The target is a DUF222 domain-containing protein from Streptomyces: MIEHVNESRPLSRLDMLRFARRVVEQQAARQLALIDRWISDEERRETGRRTAEARRERAADWLIQHGLNRTNVDAVHVGDCWVAKKSGRCRPVSREQAVEALRQQVPACPHCRPDTALGVLD

The starting binder is a nanobody: EVQLVESGGGLVQPGGSLRLSCAASGFVFAIDDMGWFRQAPGQEREFVAWIDSLDGSTYYSDSAKGRFTISRDNAKNTVYLQMNSLKPEDTGVYFCAKGDLGADGGGDVDSWGQGTQVTVSS

The predicted pose of the binder on its target:
């Protein structure tokens, strides 16, 4: 009895307004997803900038030089070594890290002699 | 050769916790920075957390801050990621990384692990 109204009834004004709202929601969700991805990428970039800034602000007494293959650690340097200054592949380390690198047989720079300065030689 | 081997991934319900481990070998662990990235299907790999070798400073993406904790154990050559209050958005493959998080936030990652799957669903 209640079912003799067919499924093809005209859309009400309310039905049309609800549909329009759903379309806007779907479009907005797509745009928000793109923006969320851009936010995540910028978070990574900002973290990298902060890390690099913190390292530059730490005056370094000791440096590690890596090779063209960054996995290779080529030398330990004193922080003001002119040989290290010409390389774009040095990063600061603590005294304890420099000692540990020398103990693991990373070469000491022959020009600035960090092994002598650290007391590891002898 | 450098090896980074992740473990500790799995299936967990929203609100749950997981601890990821990354066992490292083939380099001087104490002088390298370590971190975690993740990749959801169809998305680019995104930064999660980073730990500085010099002073142990930690850095997090905005999505990880307050929920995730990175730590390292130089005696075991291992880095950890404790993940609490997990959400479906955290689902993805988590990669251990070593390298230098550079000025542009993309940094030079020297080596990646193979990844461990984390799935957060009800």
């Amino acid at each position: 009895m209640i079912e003799h109204v067919n499924e093809s009834r005209p859309l009400s004004r309310l039905d049309m307004l609800r549909f329009a709202r759903r379309v806007v929601e779907q479009q907005a969700a797509r745009q928000l997803a793109l923006i969320d991805r851009w936010i995540s990428d910028e978070e990574r970039r900002e973290t990298g900038r902060r890390t690099a800034e913190a390292r530059r602000e730490r005056a370094a007494d000791w440096l590690i030089q890596h090779g063209l293959n960054r996995t290779n650690v080529d030398a330990v340097h004193v922080g003001d070594c002119w040989v290290a200054k010409k390389s774009g592949r040095c990063r600061p380390v603590s005294r304890e890290q420099a000692v540990e690198a020398l103990r693991q047989q990373v070469p000491a720079c022959p020009h600035c002699r960090p092994d002598t300065a650290l007391g590891v030689l002898d | 050769e450098v090896q980074l081997v992740e473990s500790g991934g799995g299936l967990v319900q929203p609100g749950g916790s997981l601890r990821l481990s990354c066992a490292a070998s083939g380099f001087v662990f104490a002088i390298d920075d370590m971190g975690w990235f993740r990749q959801a299907p169809g998305q680019e790999r995104e930064f999660v957390a980073w730990i500085d070798s010099l002073d142990g400073s930690t850095y997090y993406s905005d999505s990880a801050k307050g929920r995730f904790t990175i730590s390292r154990d130089n005696a075991k050559n291992t880095v950890y990621l404790q993940m609490n209050s997990l959400k479906p958005e955290d689902t993805g493959v988590y990669f251990c990384a070593k390298g230098d998080l550079g000025a542009d936030g993309g940094g030079d990652v020297d080596s990646w692990g193979q990844g461990t799957q984390v799935t957060v669903s009800s």

The site spans an arginine-rich target helix bearing Arg44 and Arg55, a loop containing Arg70 and Val73, and the stretch from Arg91 to Gln104. Numbering is sequential along each chain and follows no antibody scheme. All structures and binding outcomes here are computed, not measured. Each variant is compared with the parent sequence, the best design so far.

## Variant 1: p.Ile31Gly

Binder Ile31, in CDR1, packs against target Ile64, Val73 and Gln97 and makes a backbone hydrogen bond to Arg91. Is the nanobody a worse binder after p.Ile31Gly?

Prediction: Yes, it binds worse. No reliable pose emerges, but glycine presumably leaves this hydrophobic patch uncovered.

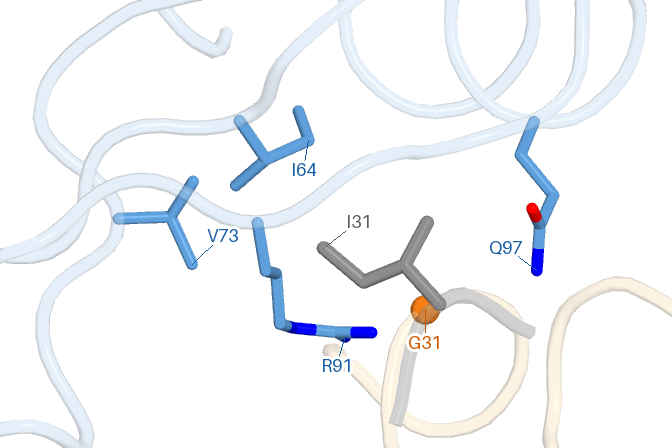
The p.Ile31Gly variant laid onto the parent pose, with the old side chain gray, the new residue orange, and target Ile64, Val73, Arg91 and Gln97 blue. The close-ups each come from a single predicted structure, whose polar contacts are dashed; the text goes by what most predictions agree on, which may be fewer bonds.

## Variant 2: p.Tyr59Thr

Binder Tyr59, in CDR2, rests on target Thr47. Is p.Tyr59Thr expected to keep, gain or lose binding?

Prediction: Likely to keep it. Threonine makes no lasting target contact, suggesting that the ring contributes little. The parent sequence stays.

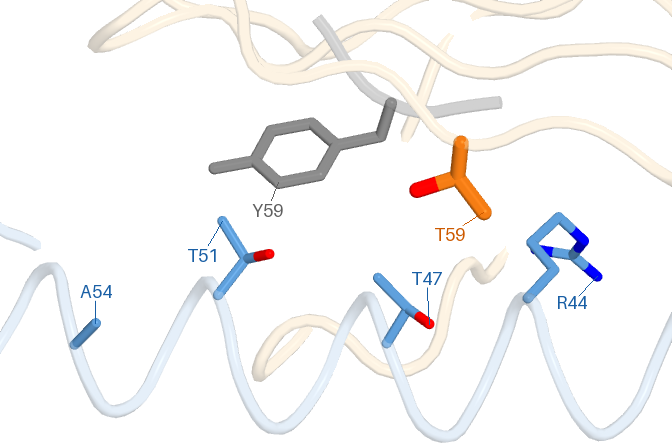
p.Tyr59Thr with target Arg44, Thr47, Thr51 and Ala54.

## Variant 3: p.Gly105Arg

Binder Gly105, in CDR3, grazes target Arg45, Gly48 and Arg49. After p.Gly105Arg, how well does the nanobody bind?

Prediction: Probably about as well as before. The arginine lies against target Arg70, where charge repulsion may cancel the added packing. Glycine is retained.

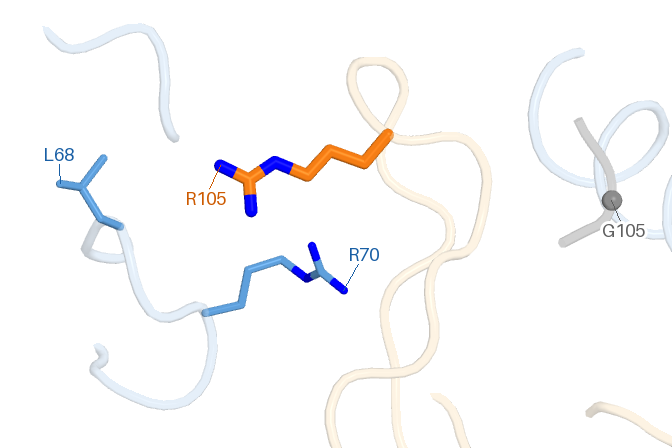
p.Gly105Arg with target Leu68 and Arg70, the old binder laid onto the new pose.

## Variant 4: p.Asp108Tyr

Binder Asp108, in CDR3, sits against target Arg70. What is the binding consequence of p.Asp108Tyr?

Prediction: Reduced binding. The complex cannot be modelled with confidence. A small acid may suit these positive surroundings better than a bulky ring.

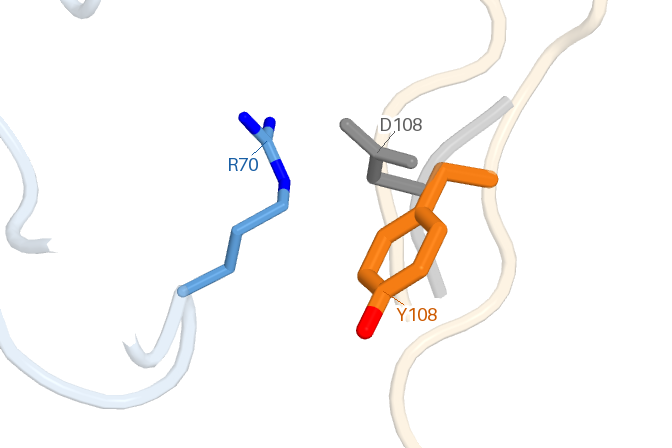
p.Asp108Tyr with target Arg70.

## Variant 5: p.Gly107Tyr

Binder Gly107, in CDR3, has no consistent target contact. How would you describe the impact of p.Gly107Tyr on binding?

Prediction: Positive, most likely. Tyrosine packs against target Arg44, whose long side chain and flat charged tip plausibly suit a ring. Binder Asp104 also gains a salt bridge to target Arg45, while binder Tyr59 leaves target Thr47. This variant becomes the parent sequence.

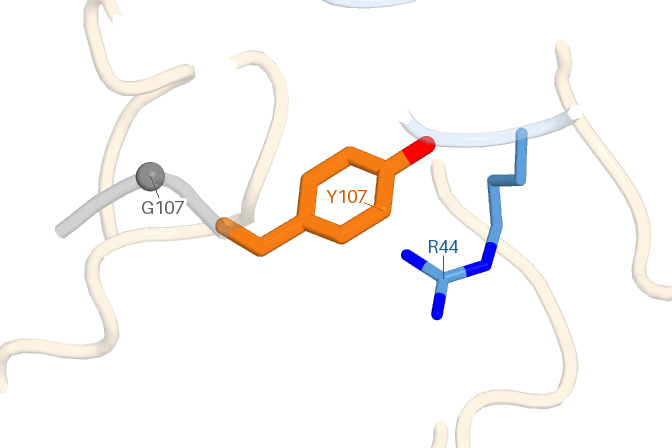
p.Gly107Tyr with target Arg44.

## Variant 6: p.Asp33Pro

Binder Asp33, in CDR1, forms a salt bridge with target Arg55. Does p.Asp33Pro make a worse binder than the parent sequence?

Prediction: Yes, it binds worse, and its placement is uncertain. Proline removes the charge and constrains the backbone, and either could be responsible.

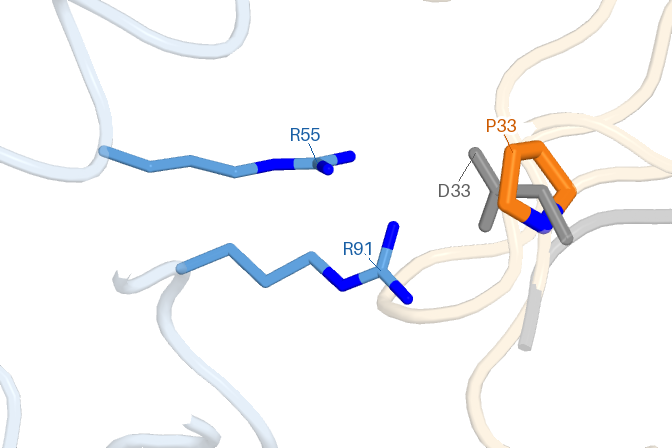
p.Asp33Pro with target Arg55 and Arg91.

## Variant 7: p.Phe27His

Binder Phe27, in CDR1, only brushes target Gln104. Should p.Phe27His keep, gain or lose binding?

Prediction: Likely to lose binding. There is no dependable pose, and so faint an original contact explains little. Phenylalanine may support CDR1 from within, a role less suited to polar histidine.

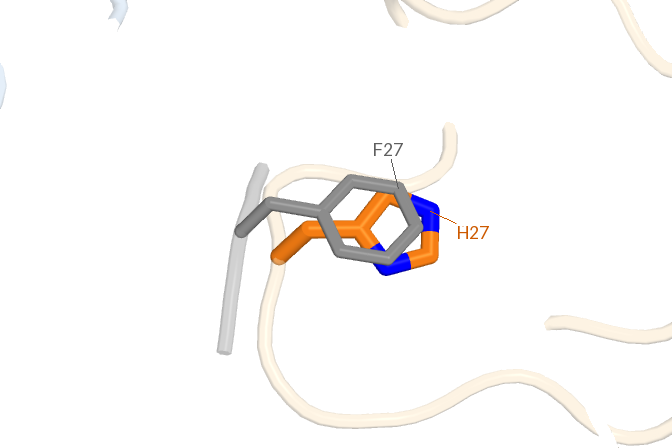
p.Phe27His, with no target residue near enough to draw.

## Variant 8: p.Asp110Trp

Binder Asp110, in CDR3, packs against target Arg70 and forms a salt bridge with it. How well does the nanobody bind after p.Asp110Trp?

Prediction: Probably far better than before. Tryptophan lies against target His66 and Arg70, where its broad ring may offer more than the exposed charge pair. Target Arg55 also changes partners, losing binder Asp33 and Asp100 and gaining binder Leu54 and Asp55. The substitution joins p.Gly107Tyr in the parent sequence.

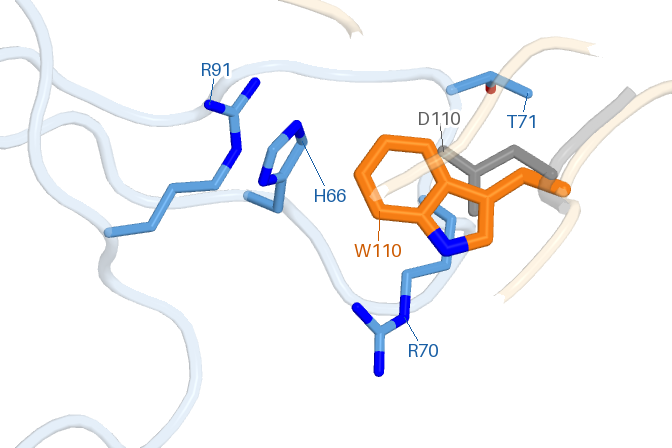
p.Asp110Trp with target His66, Arg70, Thr71 and Arg91.

## Variant 9: p.Leu54Phe

Binder Leu54, in CDR2, nestles among target Arg55, Pro92, Val93 and Ser94. What does p.Leu54Phe mean for binding?

Prediction: Reduced binding. Phenylalanine trades target Arg55 for Arg58 while keeping the other contacts, and nearby salt bridges rearrange. The larger, flat side chain may fit less snugly than leucine.

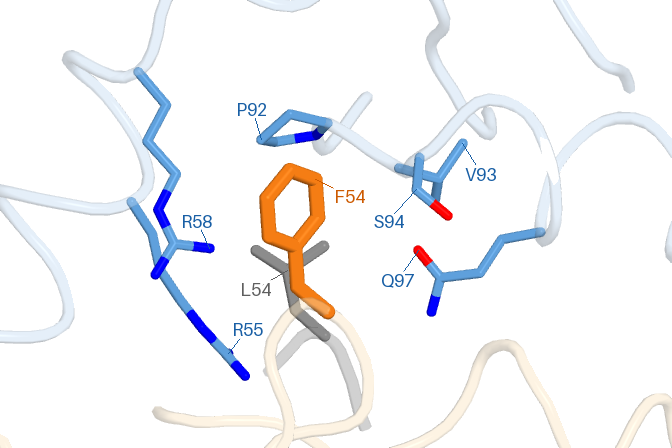
p.Leu54Phe with target Arg55, Arg58, Pro92, Val93, Ser94 and Gln97.

## Variant 10: p.Phe27Tyr

Binder Phe27 now lightly touches target Thr71 and Gln104. What impact does p.Phe27Tyr have on binding?

Prediction: Strongly negative, most likely. Tyrosine reaches target Val73, but binder Ser53 loses its hydrogen bond to target Gln97, and binder Leu54 loses target Arg55 and Pro92. The added hydroxyl may reposition CDR1 and disturb neighbouring CDR2.

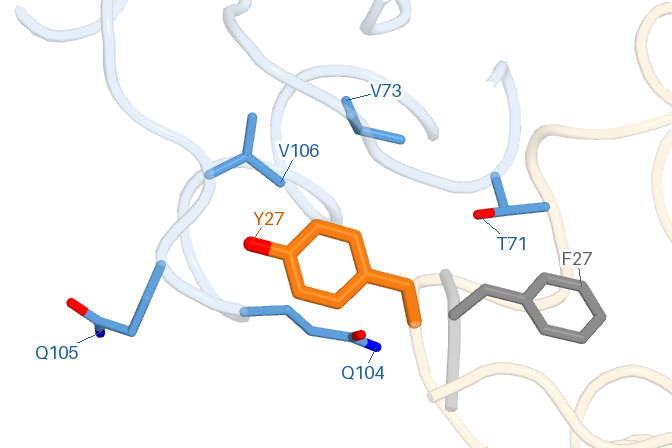
p.Phe27Tyr with target Thr71, Val73, Gln104, Gln105 and Val106.

## Variant 11: p.Phe27Gln

The substitution p.Phe27Gln puts a flexible amide in place of the binder ring that skims target Thr71 and Gln104. Is the result a worse binder?

Prediction: Yes, it binds far worse. Glutamine scarcely reaches target Gln104, and binder Ser53 again loses its hydrogen bond to target Gln97. Histidine, tyrosine and glutamine are all more polar than phenylalanine, consistent with a hydrophobic role in shaping the loop.

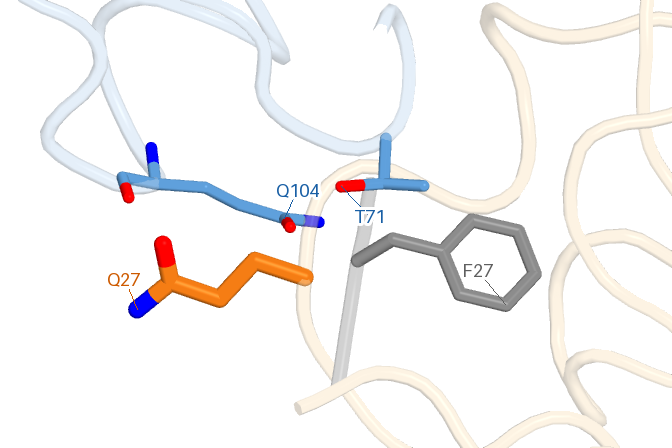
p.Phe27Gln with target Thr71 and Gln104.

## Variant 12: p.Gly106Tyr

Binder Gly106, in CDR3, makes glancing contact with target Arg45. Would you expect p.Gly106Tyr to keep, gain or lose binding?

Prediction: Likely to lose binding, by a wide margin. Tyrosine packs against target Arg45, but binder Glu46 loses its salt bridge to target Arg37, and binder Leu54 loses some packing. Accommodating the ring may strain the wider interface.

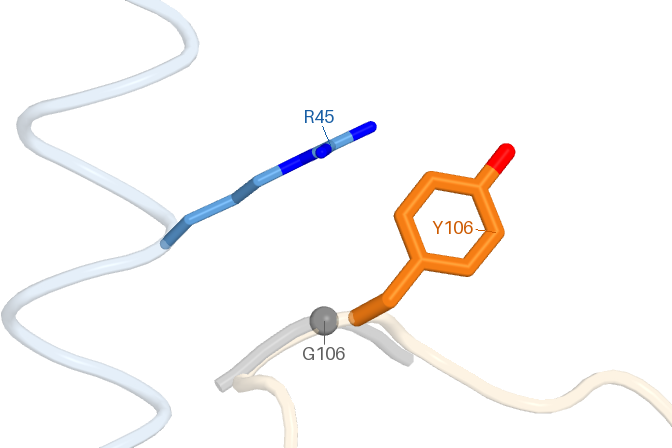
p.Gly106Tyr with target Arg45.

## Variant 13: p.Asp52Trp

Binder Asp52, in CDR2, forms a salt bridge with target Arg55. After p.Asp52Trp, how well does the nanobody bind?

Prediction: Probably far less well than before. No convincing pose is found. Tryptophan removes the negative charge and may also crowd the target helix.

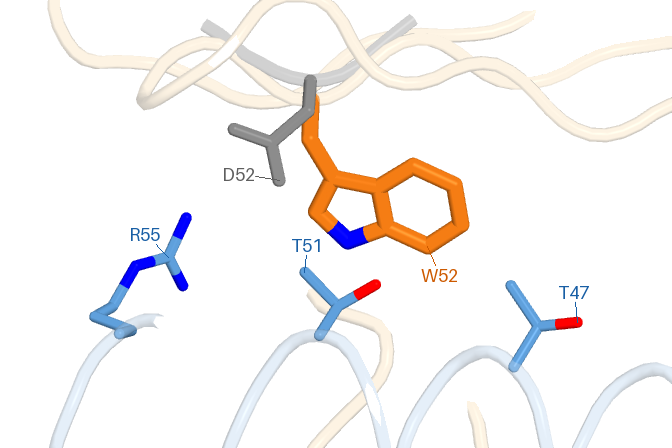
p.Asp52Trp with target Thr47, Thr51 and Arg55.

## Variant 14: p.Gly105Asp

Binder Gly105 now brushes target Arg44, Arg45, Gly48 and Arg49. How would you summarise the binding consequence of p.Gly105Asp?

Prediction: Greatly reduced binding. Aspartate only grazes target Arg45, forming no salt bridge, while binder Ser53 and Leu54 lose some of their contacts. Arginine is tolerated here in an earlier parent sequence, so size alone is an unlikely cause. Another acid beside binder Asp104 may distort the loop.

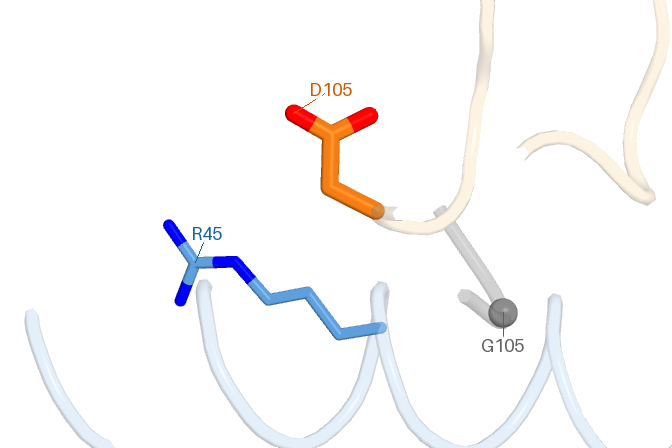
p.Gly105Asp with target Arg45, the old binder laid onto the new pose.

## Variant 15: p.Asp32Tyr

Binder Asp32, in CDR1, has a salt bridge to target Arg91. How would you describe the impact of p.Asp32Tyr?

Prediction: Positive, most likely. Tyrosine settles against target Val73 and the pose shifts. Binder framework Gln43 gains a hydrogen bond to target Arg37, while binder Asp104 loses its salt bridge to target Arg45. The hydrophobic packing and the new pose may both contribute. This variant becomes the parent sequence.

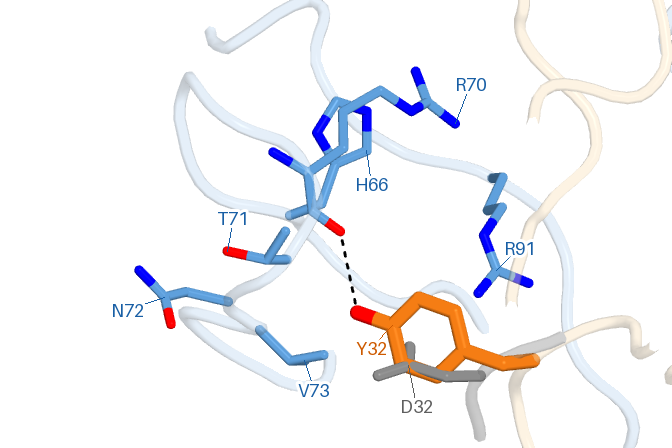
p.Asp32Tyr with target His66, Arg70, Thr71, Asn72, Val73 and Arg91.

## Variant 16: p.Leu54Tyr

Binder Leu54 still contacts target Arg55, Pro92, Val93 and Ser94. Is p.Leu54Tyr a worse binder than the parent sequence?

Prediction: Yes, it binds far worse. Like phenylalanine, tyrosine loses target Arg55 and keeps the rest, suggesting that an aromatic ring is the wrong shape for this spot.

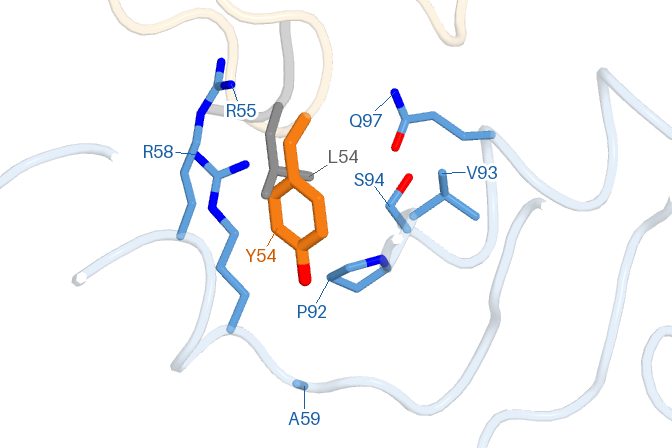
p.Leu54Tyr with target Arg55, Arg58, Pro92, Val93 and Ser94.

## Variant 17: p.Tyr107Glu

Binder Tyr107 lies against target Arg44, Thr47 and Gly48, with a backbone hydrogen bond to Arg44. Is p.Tyr107Glu expected to keep, gain or lose binding?

Prediction: Likely to lose a great deal of binding. Glutamate forms a salt bridge with target Arg44, but the pose shifts, and binder Gln43 and Glu44 lose hydrogen bonds to target Arg37 and Trp38, respectively. Charge pairing apparently cannot replace the ring's packing along the helix.

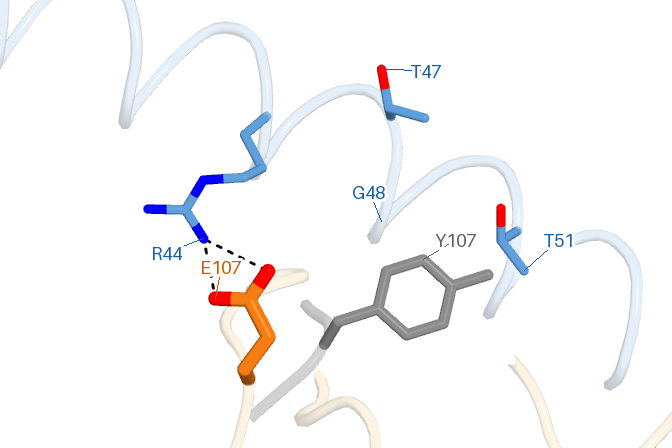
p.Tyr107Glu with target Arg44, Thr47, Gly48 and Thr51.

## The final design

The best design carries p.Asp32Tyr, p.Gly107Tyr and p.Asp110Trp. Its interface is confidently modelled, and it is predicted to bind far better than the starting nanobody.

Final sequence: EVQLVESGGGLVQPGGSLRLSCAASGFVFAIYDMGWFRQAPGQEREFVAWIDSLDGSTYYSDSAKGRFTISRDNAKNTVYLQMNSLKPEDTGVYFCAKGDLGADGGYDVWSWGQGTQVTVSS

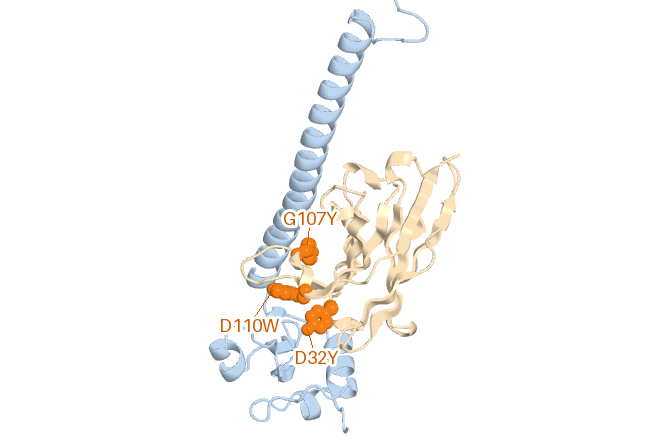
The final complex, with the target pale blue, the binder pale orange and side chains that differ from the start as orange spheres.

## What this target wants

Although the site is rich in arginine, the predictions favor aromatic packing at particular binder positions. Trp110, against target Arg70 and Thr71, gives the largest predicted gain. Tyr107 adds packing along the target helix at Arg44, and Tyr32 covers target Val73.

They also favor keeping branched hydrophobic side chains: binder Ile31 against target Ile64 and Val73, and binder Leu54 between target Arg55 and Pro92 to Ser94. Binder Asp52 supplies a small acid for target Arg55, and binder Asp33 and Asp108 each outrank the one replacement tried. Binder Phe27 seems to matter despite its slight contact, whereas binder position 59 tolerates threonine in the starting design.

On the binder, the predictions argue against more polar residues at 27, glycine at 31, proline at 33, aromatic rings at 52, 54, 106 or 108, and acids at 105 or 107. A nearby target arginine is not reason enough to add either an acid or a ring.